# Shaping a nanobody against Campylobacter thymidylate kinase

The target is thymidylate kinase from Campylobacter, the enzyme that phosphorylates dTMP to dTDP. The site is a largely helical surface with adjoining loops, mixing hydrophobic side chains with charged ones.

Target sequence: MLITFEGIDGAGKSTQLDLLKDEYKDAIFTKEPGGTNLGEKLREILLNDKISRVAEMYLFLADRAHHYETLIKTNKNRLIFNDRGFVSGISYALANKIDLSLESLLNLNKIAMQNNLGDKFVFFKIDRNSLKNRLSLRSENDIIEQRGLNYLMEVQKYMEQIFKENNFNVLTINATEKKEKIHKQIKEFIG

Starting nanobody: DVQLVESGGGSVQAGGSLRLSCAASGKIFGLFIMGWFRQAPGKEREGVAAGKLFDDDTYYADSVKGRFTVSLDNAENTVYLQMNSLKPEDTALYYCAALVFGEGTRLPAEYFDYWGQGTQVTVSS

The two are predicted to dock like this:
């Protein structure tokens, strides 16, 4: 069973994944990129090489396809927690103004994952004010802080659109809730 | 207006350790991709480590992987580069840099908006 955790930076995904690691010791915990040897090589390329937006997208799709075929598909009878997947990939690409539609990006990801986009999703949703506080942002007049907040909220808006317009099995988490309550909701959702 | 100030450089023998610090004005690290870069004499500037430090999502160059670790002290508004098992090849001027992006995929130096002045690290054989 593949469960993908989605949400913008500062929304609390890592805290919950750490709690699940303590409880689900036989589960597979993975991420994109970096969940395979290919993913680690991709991280080096992204660190030091200037590449076009479209080339970058294809590299992430290649990593996703390899990650699916070599780790996810081969472990279908196990519980797999994935730290970000195609919803993040599409949402950041759209926020970065890639010249492709959401529908085209979704179709590319369906191909990469052999039409198996996952069983369950946990989506962390956070309001602008709560995000500002978690990132320790204090200035209403700082153009850089406002630009960064606007960017992250736009990414979240695309994540919401993907989940709203498609029939995925998603648990939407209010990221402002107590971590113990969120952990209980996730465990109940896992089943 | 983001200002980045590096410290902690110096001279060590091969096999030694150093910890670099990057103090930033304002509390911005959660919004920024942060990076450590280095430039040895006669070489191009290269990325050492970069990523979304608030989410503990850091990319490392293969030449430093397993030896160097980035950490964030959000309370002190400071990023650290712990450098262990240092080699003479690690001798360089080290820079802290910042980029306003939520996506950790644009990490080469030319994409970074804010730069510190650099701190020298010298590793003798």

Numbering runs sequentially along each chain and follows no antibody scheme. Every structure here is computed, and every outcome comes from comparing predicted interfaces, with nothing measured. Each design is made from, and compared with, the best so far, called the working design.

## Design 1

Owing to glycine 30 to phenylalanine, threonine 105 to arginine and leucine 107 to phenylalanine, the complex is predicted to weaken greatly. In the starting binder, Gly30 grazes target Leu135, while Thr105 and Leu107 rest on target Phe60 and Leu47. All three replacements are larger, so crowding is plausible, but there is no reliable pose to check. The set is dropped.

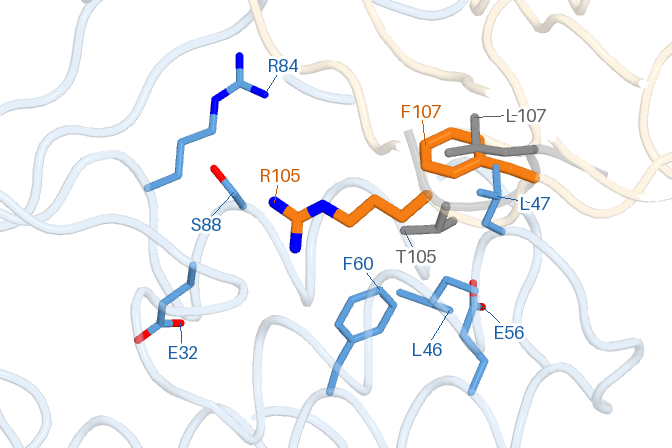
Threonine 105 to arginine and leucine 107 to phenylalanine, old side chains gray and new orange, with target Leu46, Leu47 and Phe60 in blue. Here and below, any dashes link polar atoms that lie close in one sampled model; only those that persist from model to model count as bonds in the text.

## Design 2

Predicted binding after valine 100 to threonine, phenylalanine 101 to leucine and arginine 106 to glycine is much reduced. The variant cannot be placed with confidence and is discarded. Glycine cannot keep the salt bridge from binder Arg106 to target Glu56, and threonine adds polarity where Val100 meets target Ile144; either could contribute.

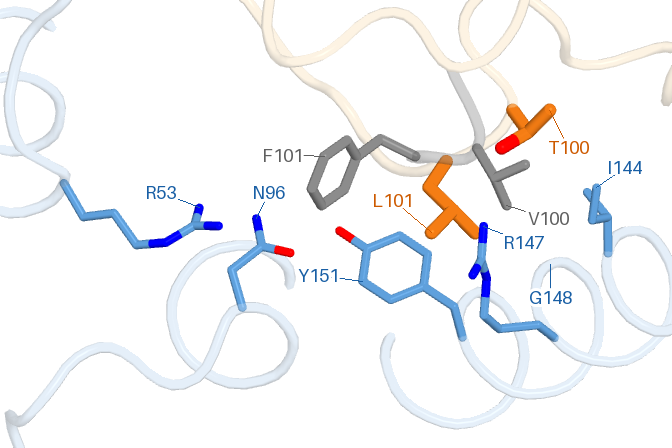
Valine 100 to threonine and phenylalanine 101 to leucine, with target Ile144 and Tyr151.

## Design 3

Given phenylalanine 54 to aspartate, tyrosine 59 to lysine and glutamate 110 to isoleucine, the binder is expected to bind far worse. The original residues lie against target Leu135, the Arg43 and Leu46 pair, and Lys50, respectively. Replacing two rings with charges probably suits those neighbours poorly, although no dependable pose emerges. None is kept.

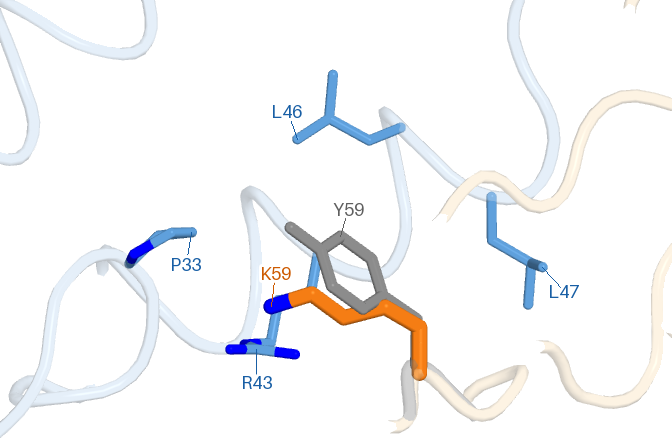
Tyrosine 59 to lysine, laid onto the earlier pose, with target Arg43, Leu46 and Leu47.

## Design 4

With glutamate 103 to arginine, the modelled complex weakens sharply. Binder Glu103 lies against target Tyr92, whereas the variant has no trustworthy placement. This lone substitution suggests that the spot dislikes extra length, positive charge or both. Glutamate stays.

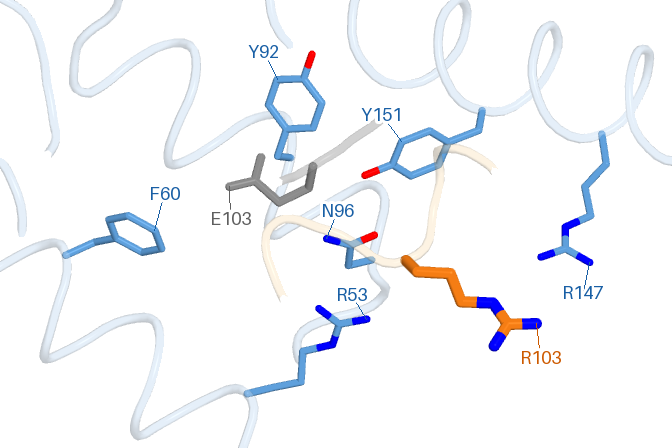
Glutamate 103 to arginine, laid onto the earlier pose, with target Arg53, Phe60 and Tyr92.

## Design 5

Binding after glycine 102 to serine is predicted to be about unchanged. Glycine brushes target Tyr92 and Tyr151, serine only Tyr151. Binder Phe101 gains packing against target Tyr92 and Leu152, while binder Lys52 and Glu110 lose theirs against target Asp9 and Lys50, perhaps an even trade. The starting sequence remains the working design.

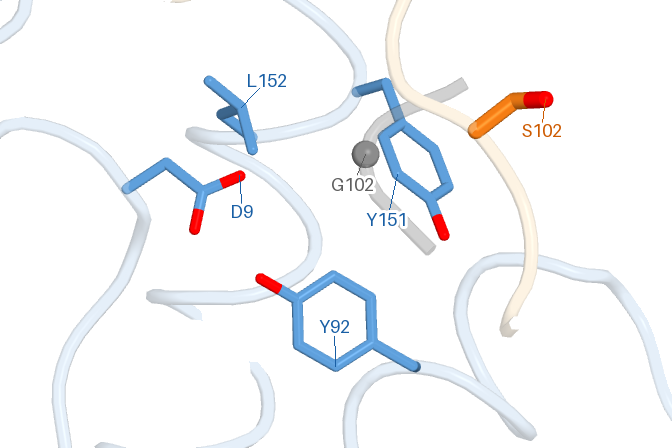
Glycine 102 to serine, with target Tyr92 and Tyr151.

## Design 6

If the binder takes aspartate 55 to serine, tyrosine 59 to valine and phenylalanine 101 to histidine, it is expected to bind worse. This removes a carboxylate paired with target Arg84 and a ring resting on target Arg43 and Leu46, and alters a glancing contact with target Tyr151. The new pose is uncertain, and the set is dropped.

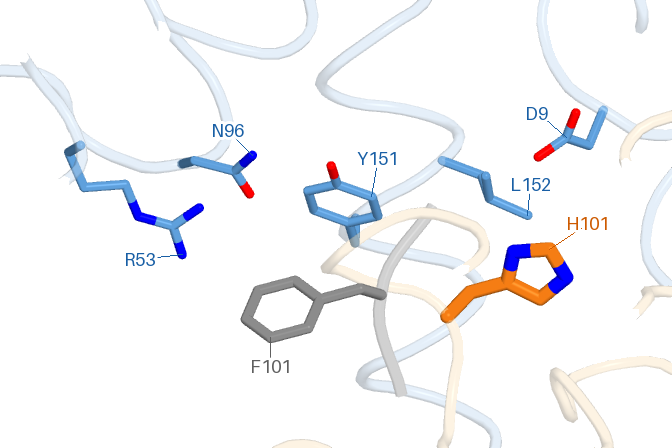
Phenylalanine 101 to histidine, with target Asn96, Tyr151 and Leu152.

## Design 7

Owing to phenylalanine 54 to leucine, glycine 104 to isoleucine and threonine 105 to valine, the predicted complex strengthens. Binder Gly104 has no steady partner, but isoleucine reaches target Arg43, Leu46 and Phe60. The binder's Val105 backbone hydrogen-bonds to target Arg43, and its Leu107 backbone to that of target Leu47.

Meanwhile, binder Leu54 only grazes target Leu135, and binder Asp57 loses its salt bridge to target Arg43. Filling hydrophobic space at 104 is an attractive explanation, but no variant isolates it. All three substitutions enter the working design.

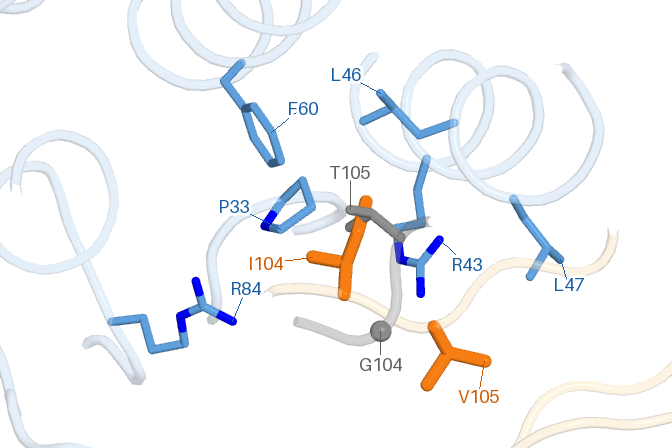
Glycine 104 to isoleucine and threonine 105 to valine, the old binder laid onto the new pose, with target Arg43, Leu46 and Phe60.

## Design 8

Predicted binding after glutamate 103 to arginine, on this new background, is greatly reduced. Glutamate still sits against target Tyr92, and arginine again leaves no credible pose, so the changed neighbours do not rescue it. Glutamate is retained.

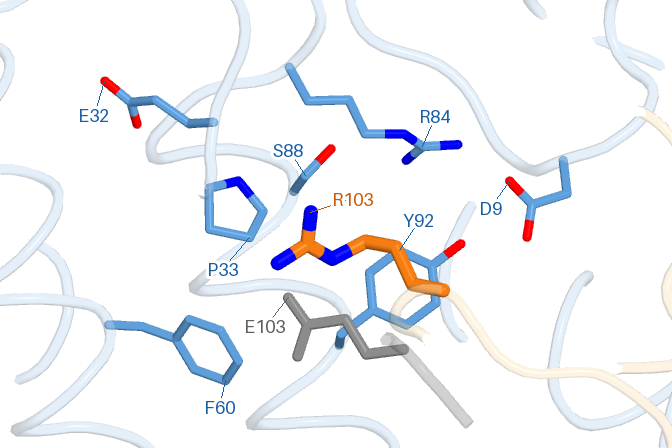
Glutamate 103 to arginine, with target Phe60, Arg84 and Tyr92.

## Design 9

Given phenylalanine 101 to glycine and proline 108 to alanine, the binder is expected to bind better. Position 101 gives up packing against target Arg147 and Tyr151. Alanine, however, has the amide hydrogen that proline lacks, and forms a backbone hydrogen bond with target Leu47. Binder Arg106 gains a hydrogen bond to the target Leu46 backbone, and binder Tyr111 trades one to target Ile51 for one to Glu56. Either substitution may help the loop settle, and both are carried forward.

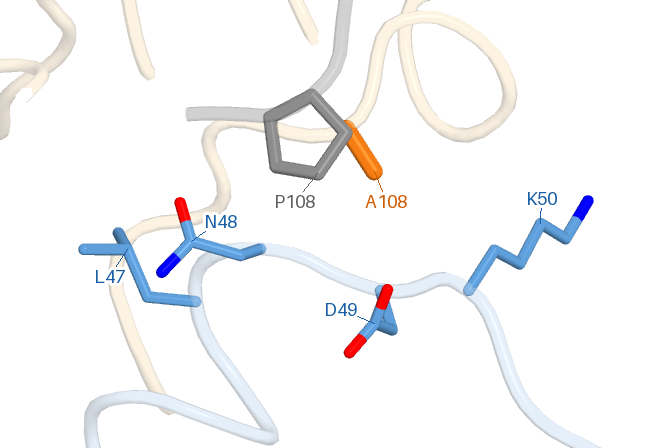
Proline 108 to alanine, with target Leu47, Asn48 and Asp49.

## Design 10

With leucine 31 to asparagine and glycine 101 to phenylalanine, the modelled complex weakens. Binder Leu31 nestles among target Leu135, Leu137, Glu145, Gly148 and Leu149; asparagine meets only Leu152. The restored ring regains target Arg147 and Tyr151. A polar amide probably suits the leucine-rich patch poorly, though the reversal at 101 may also cost something. Neither is kept.

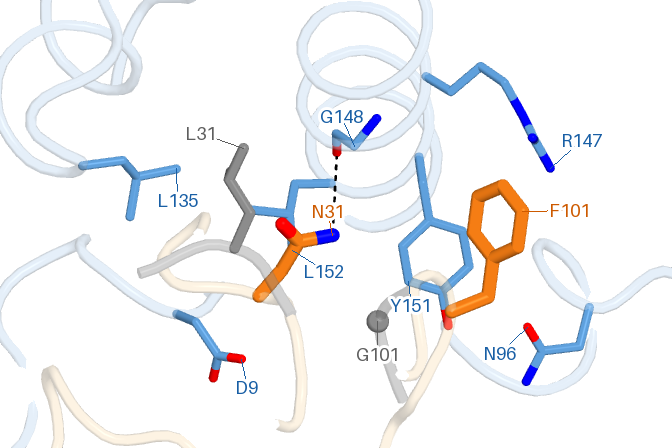
Leucine 31 to asparagine and glycine 101 to phenylalanine, with target Leu135, Arg147, Tyr151 and Leu152.

## Design 11

Binding after leucine 31 to asparagine and glutamate 103 to arginine is predicted to fall steeply. Position 31 again loses target Leu135 and Leu137. Binder Arg103 keeps the packing against target Phe60 and Tyr92 and hydrogen-bonds to the target Glu32 backbone, but approaches target Arg64. Repulsion there would fit both earlier arginine results, although two substitutions share this outcome. Both are discarded.

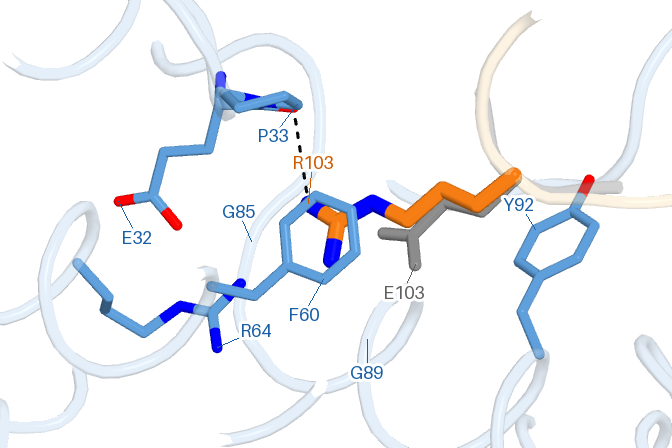
Glutamate 103 to arginine, with target Glu32, Phe60, Arg64 and Tyr92.

## Design 12

If the binder now takes glycine 102 to serine, it is expected to bind better. Either residue only skims target Tyr92 and Tyr151. Binder Tyr111 regains its hydrogen bond to the target Ile51 backbone, while binder Ala108 loses its bond to target Leu47. These contacts do not explain the gain. Serine joins the working design, and its neutral showing in design 5 suggests that its value depends on the surrounding loop.

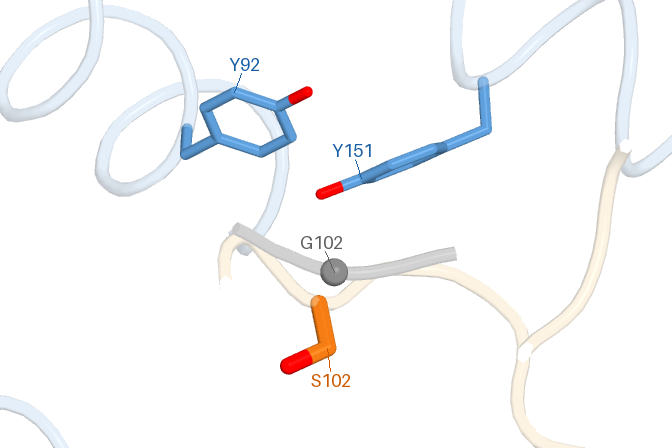
Glycine 102 to serine, beside target Tyr92 and Tyr151.

## Design 13

Owing to tyrosine 111 to glutamine, the complex is predicted to weaken. Glutamine still lies against target Lys50 but misses the hydrogen bond to the target Ile51 backbone, and binder Ala108 loses its packing with that lysine. The rigid ring probably holds a donor at a distance glutamine cannot easily match. Tyrosine stays.

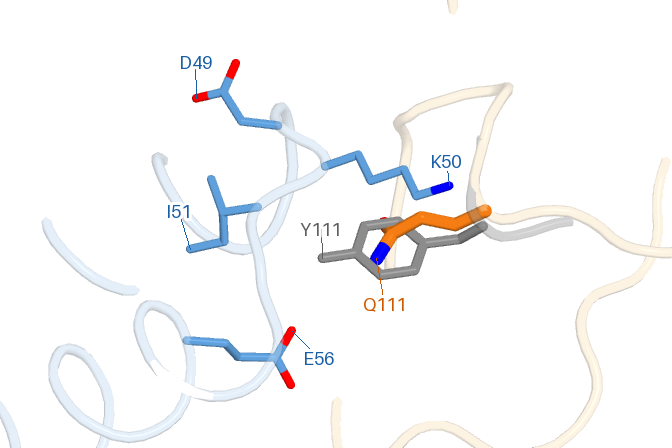
Tyrosine 111 to glutamine, with target Lys50 and Ile51.

## Design 14

Predicted binding after glycine 26 to alanine and arginine 106 to threonine is much reduced. Position 26 hardly meets the target either way. Binder Arg106 bonds to the target Leu46 backbone and pairs with target Glu56, whereas threonine offers only a hydrogen bond to the target Leu47 backbone. The lost salt bridge is the likelier cause, though it is not tested alone. The pair is dropped.

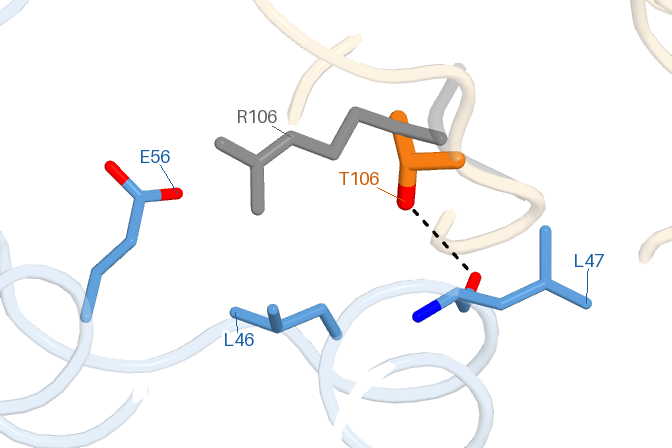
Arginine 106 to threonine, with target Leu46, Leu47 and Glu56.

## Design 15

Given valine 100 to leucine, valine 105 to threonine and tyrosine 111 to arginine, the binder is expected to bind far worse. Position 100 moves from target Tyr151 to Arg147 and Gly148, while 105 stays marginal. Binder Arg111 gains a salt bridge with target Glu56, but leaves target Lys50 and nears the like charge of Arg53. Binder Ala108 also loses its packing. The new ion pair apparently cannot repay these changes, and none is kept.

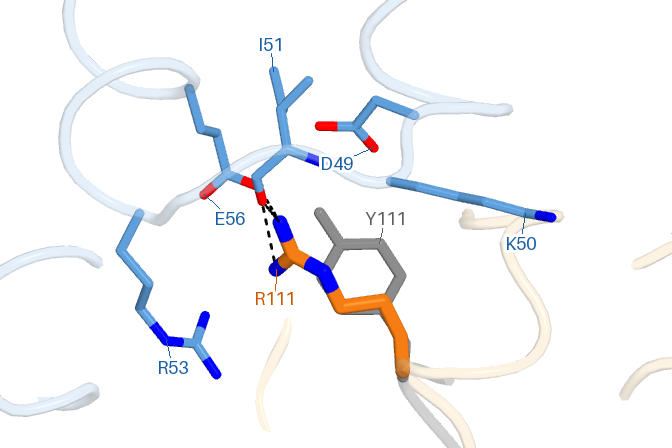
Tyrosine 111 to arginine, with target Lys50, Arg53 and Glu56.

## Design 16

With arginine 106 to histidine, leucine 107 to phenylalanine and tyrosine 111 to tryptophan, the modelled complex weakens greatly. Histidine, shorter and mostly neutral, loses the bonds to target Leu46 and Glu56. Phenylalanine preserves the contacts with target Leu47, and tryptophan hydrogen-bonds to the backbone of target Asp49 instead of Ile51. Suspicion again falls on losing binder Arg106, without proof. The working design stands.

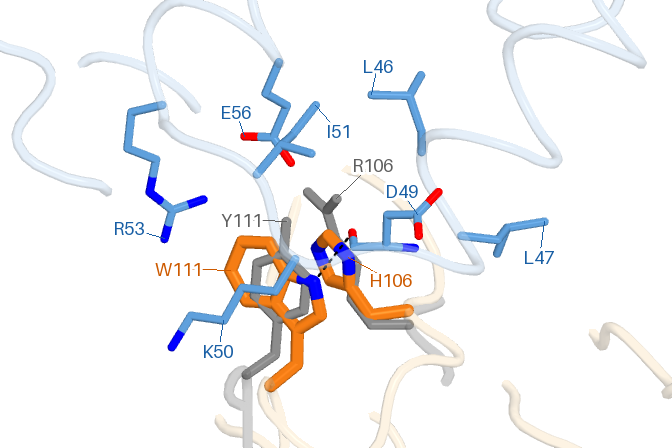
Arginine 106 to histidine and tyrosine 111 to tryptophan, with target Leu46, Asp49, Lys50 and Glu56.

## Design 17

Binding after leucine 107 to histidine is predicted to decline. Histidine keeps the backbone bond and packing with target Leu47 and adds a hydrogen bond to target Asn48, while binder Tyr111 loses its bond to target Ile51. An aliphatic side chain may simply partner Leu47 better, since burying a polar ring means stripping away water. Leucine is retained.

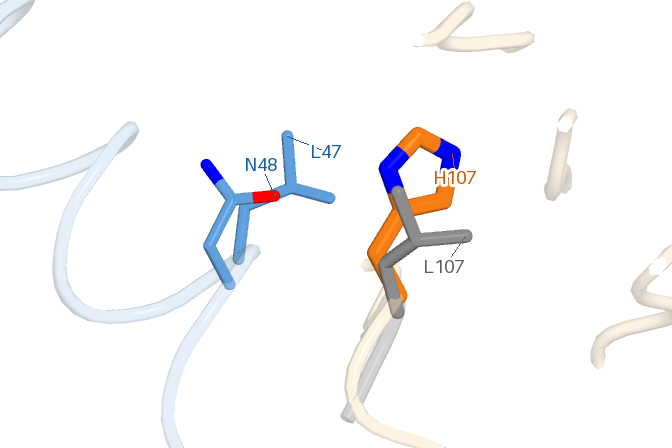
Leucine 107 to histidine, with target Leu47 and Asn48.

## Design 18

If the binder takes lysine 27 to leucine, tyrosine 59 to phenylalanine and leucine 107 to isoleucine, it is expected to bind far worse. Position 27 lets go of target Leu137, Arg138 and Glu145. Phenylalanine lacks the hydroxyl for bonding to target Arg43, and isoleucine loses the backbone bond to target Leu47. The pose also shifts, so blame is hard to assign. All three are discarded.

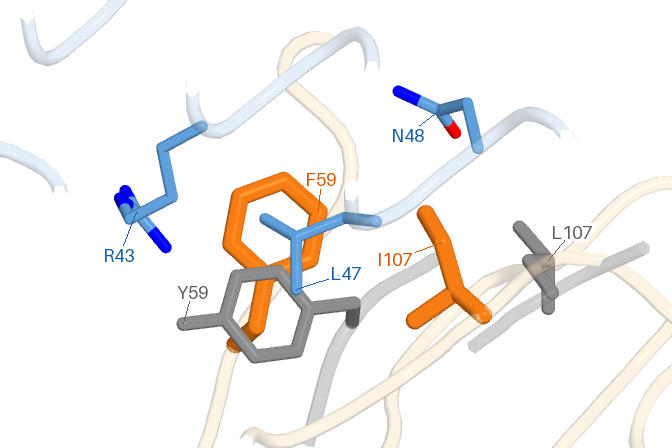
Tyrosine 59 to phenylalanine and leucine 107 to isoleucine, with target Arg43 and Leu47.

## What this target wants

The best overall is design 12, with a confidently modelled interface and far better predicted binding than the start. It carries Leu54, Gly101, Ser102, Ile104, Val105 and Ala108.

Final sequence: DVQLVESGGGSVQAGGSLRLSCAASGKIFGLFIMGWFRQAPGKEREGVAAGKLLDDDTYYADSVKGRFTVSLDNAENTVYLQMNSLKPEDTALYYCAALVGSEIVRLAAEYFDYWGQGTQVTVSS

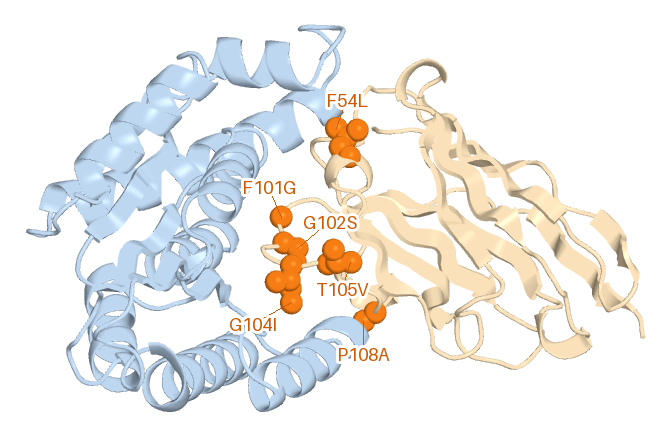
The whole final complex, target pale blue and binder pale orange, with side chains that differ from the start as orange spheres.

The predictions favor an interface carried mainly by CDR3. It has glutamate at 103 against target Phe60 and Tyr92, a hydrophobic isoleucine at 104 against target Pro33, Leu46 and Phe60, and arginine at 106 reaching target Glu56. Leucine at 107 holds target Leu47, and tyrosine at 111 spans target Lys50 and Ile51. Small residues at 101, 102 and 108 suit this loop in combination. Outside it, on evidence from grouped substitutions only, the predictions favor hydrophobic Leu31 and hydrogen-bonding Lys27 and Tyr59 on the binder.

They most clearly disfavor arginine at 103, followed by histidine at 107 and glutamine at 111, and every design lacking Arg106 fares far worse. An added hydrogen bond or salt bridge is not enough to improve predicted binding when the surrounding fit suffers.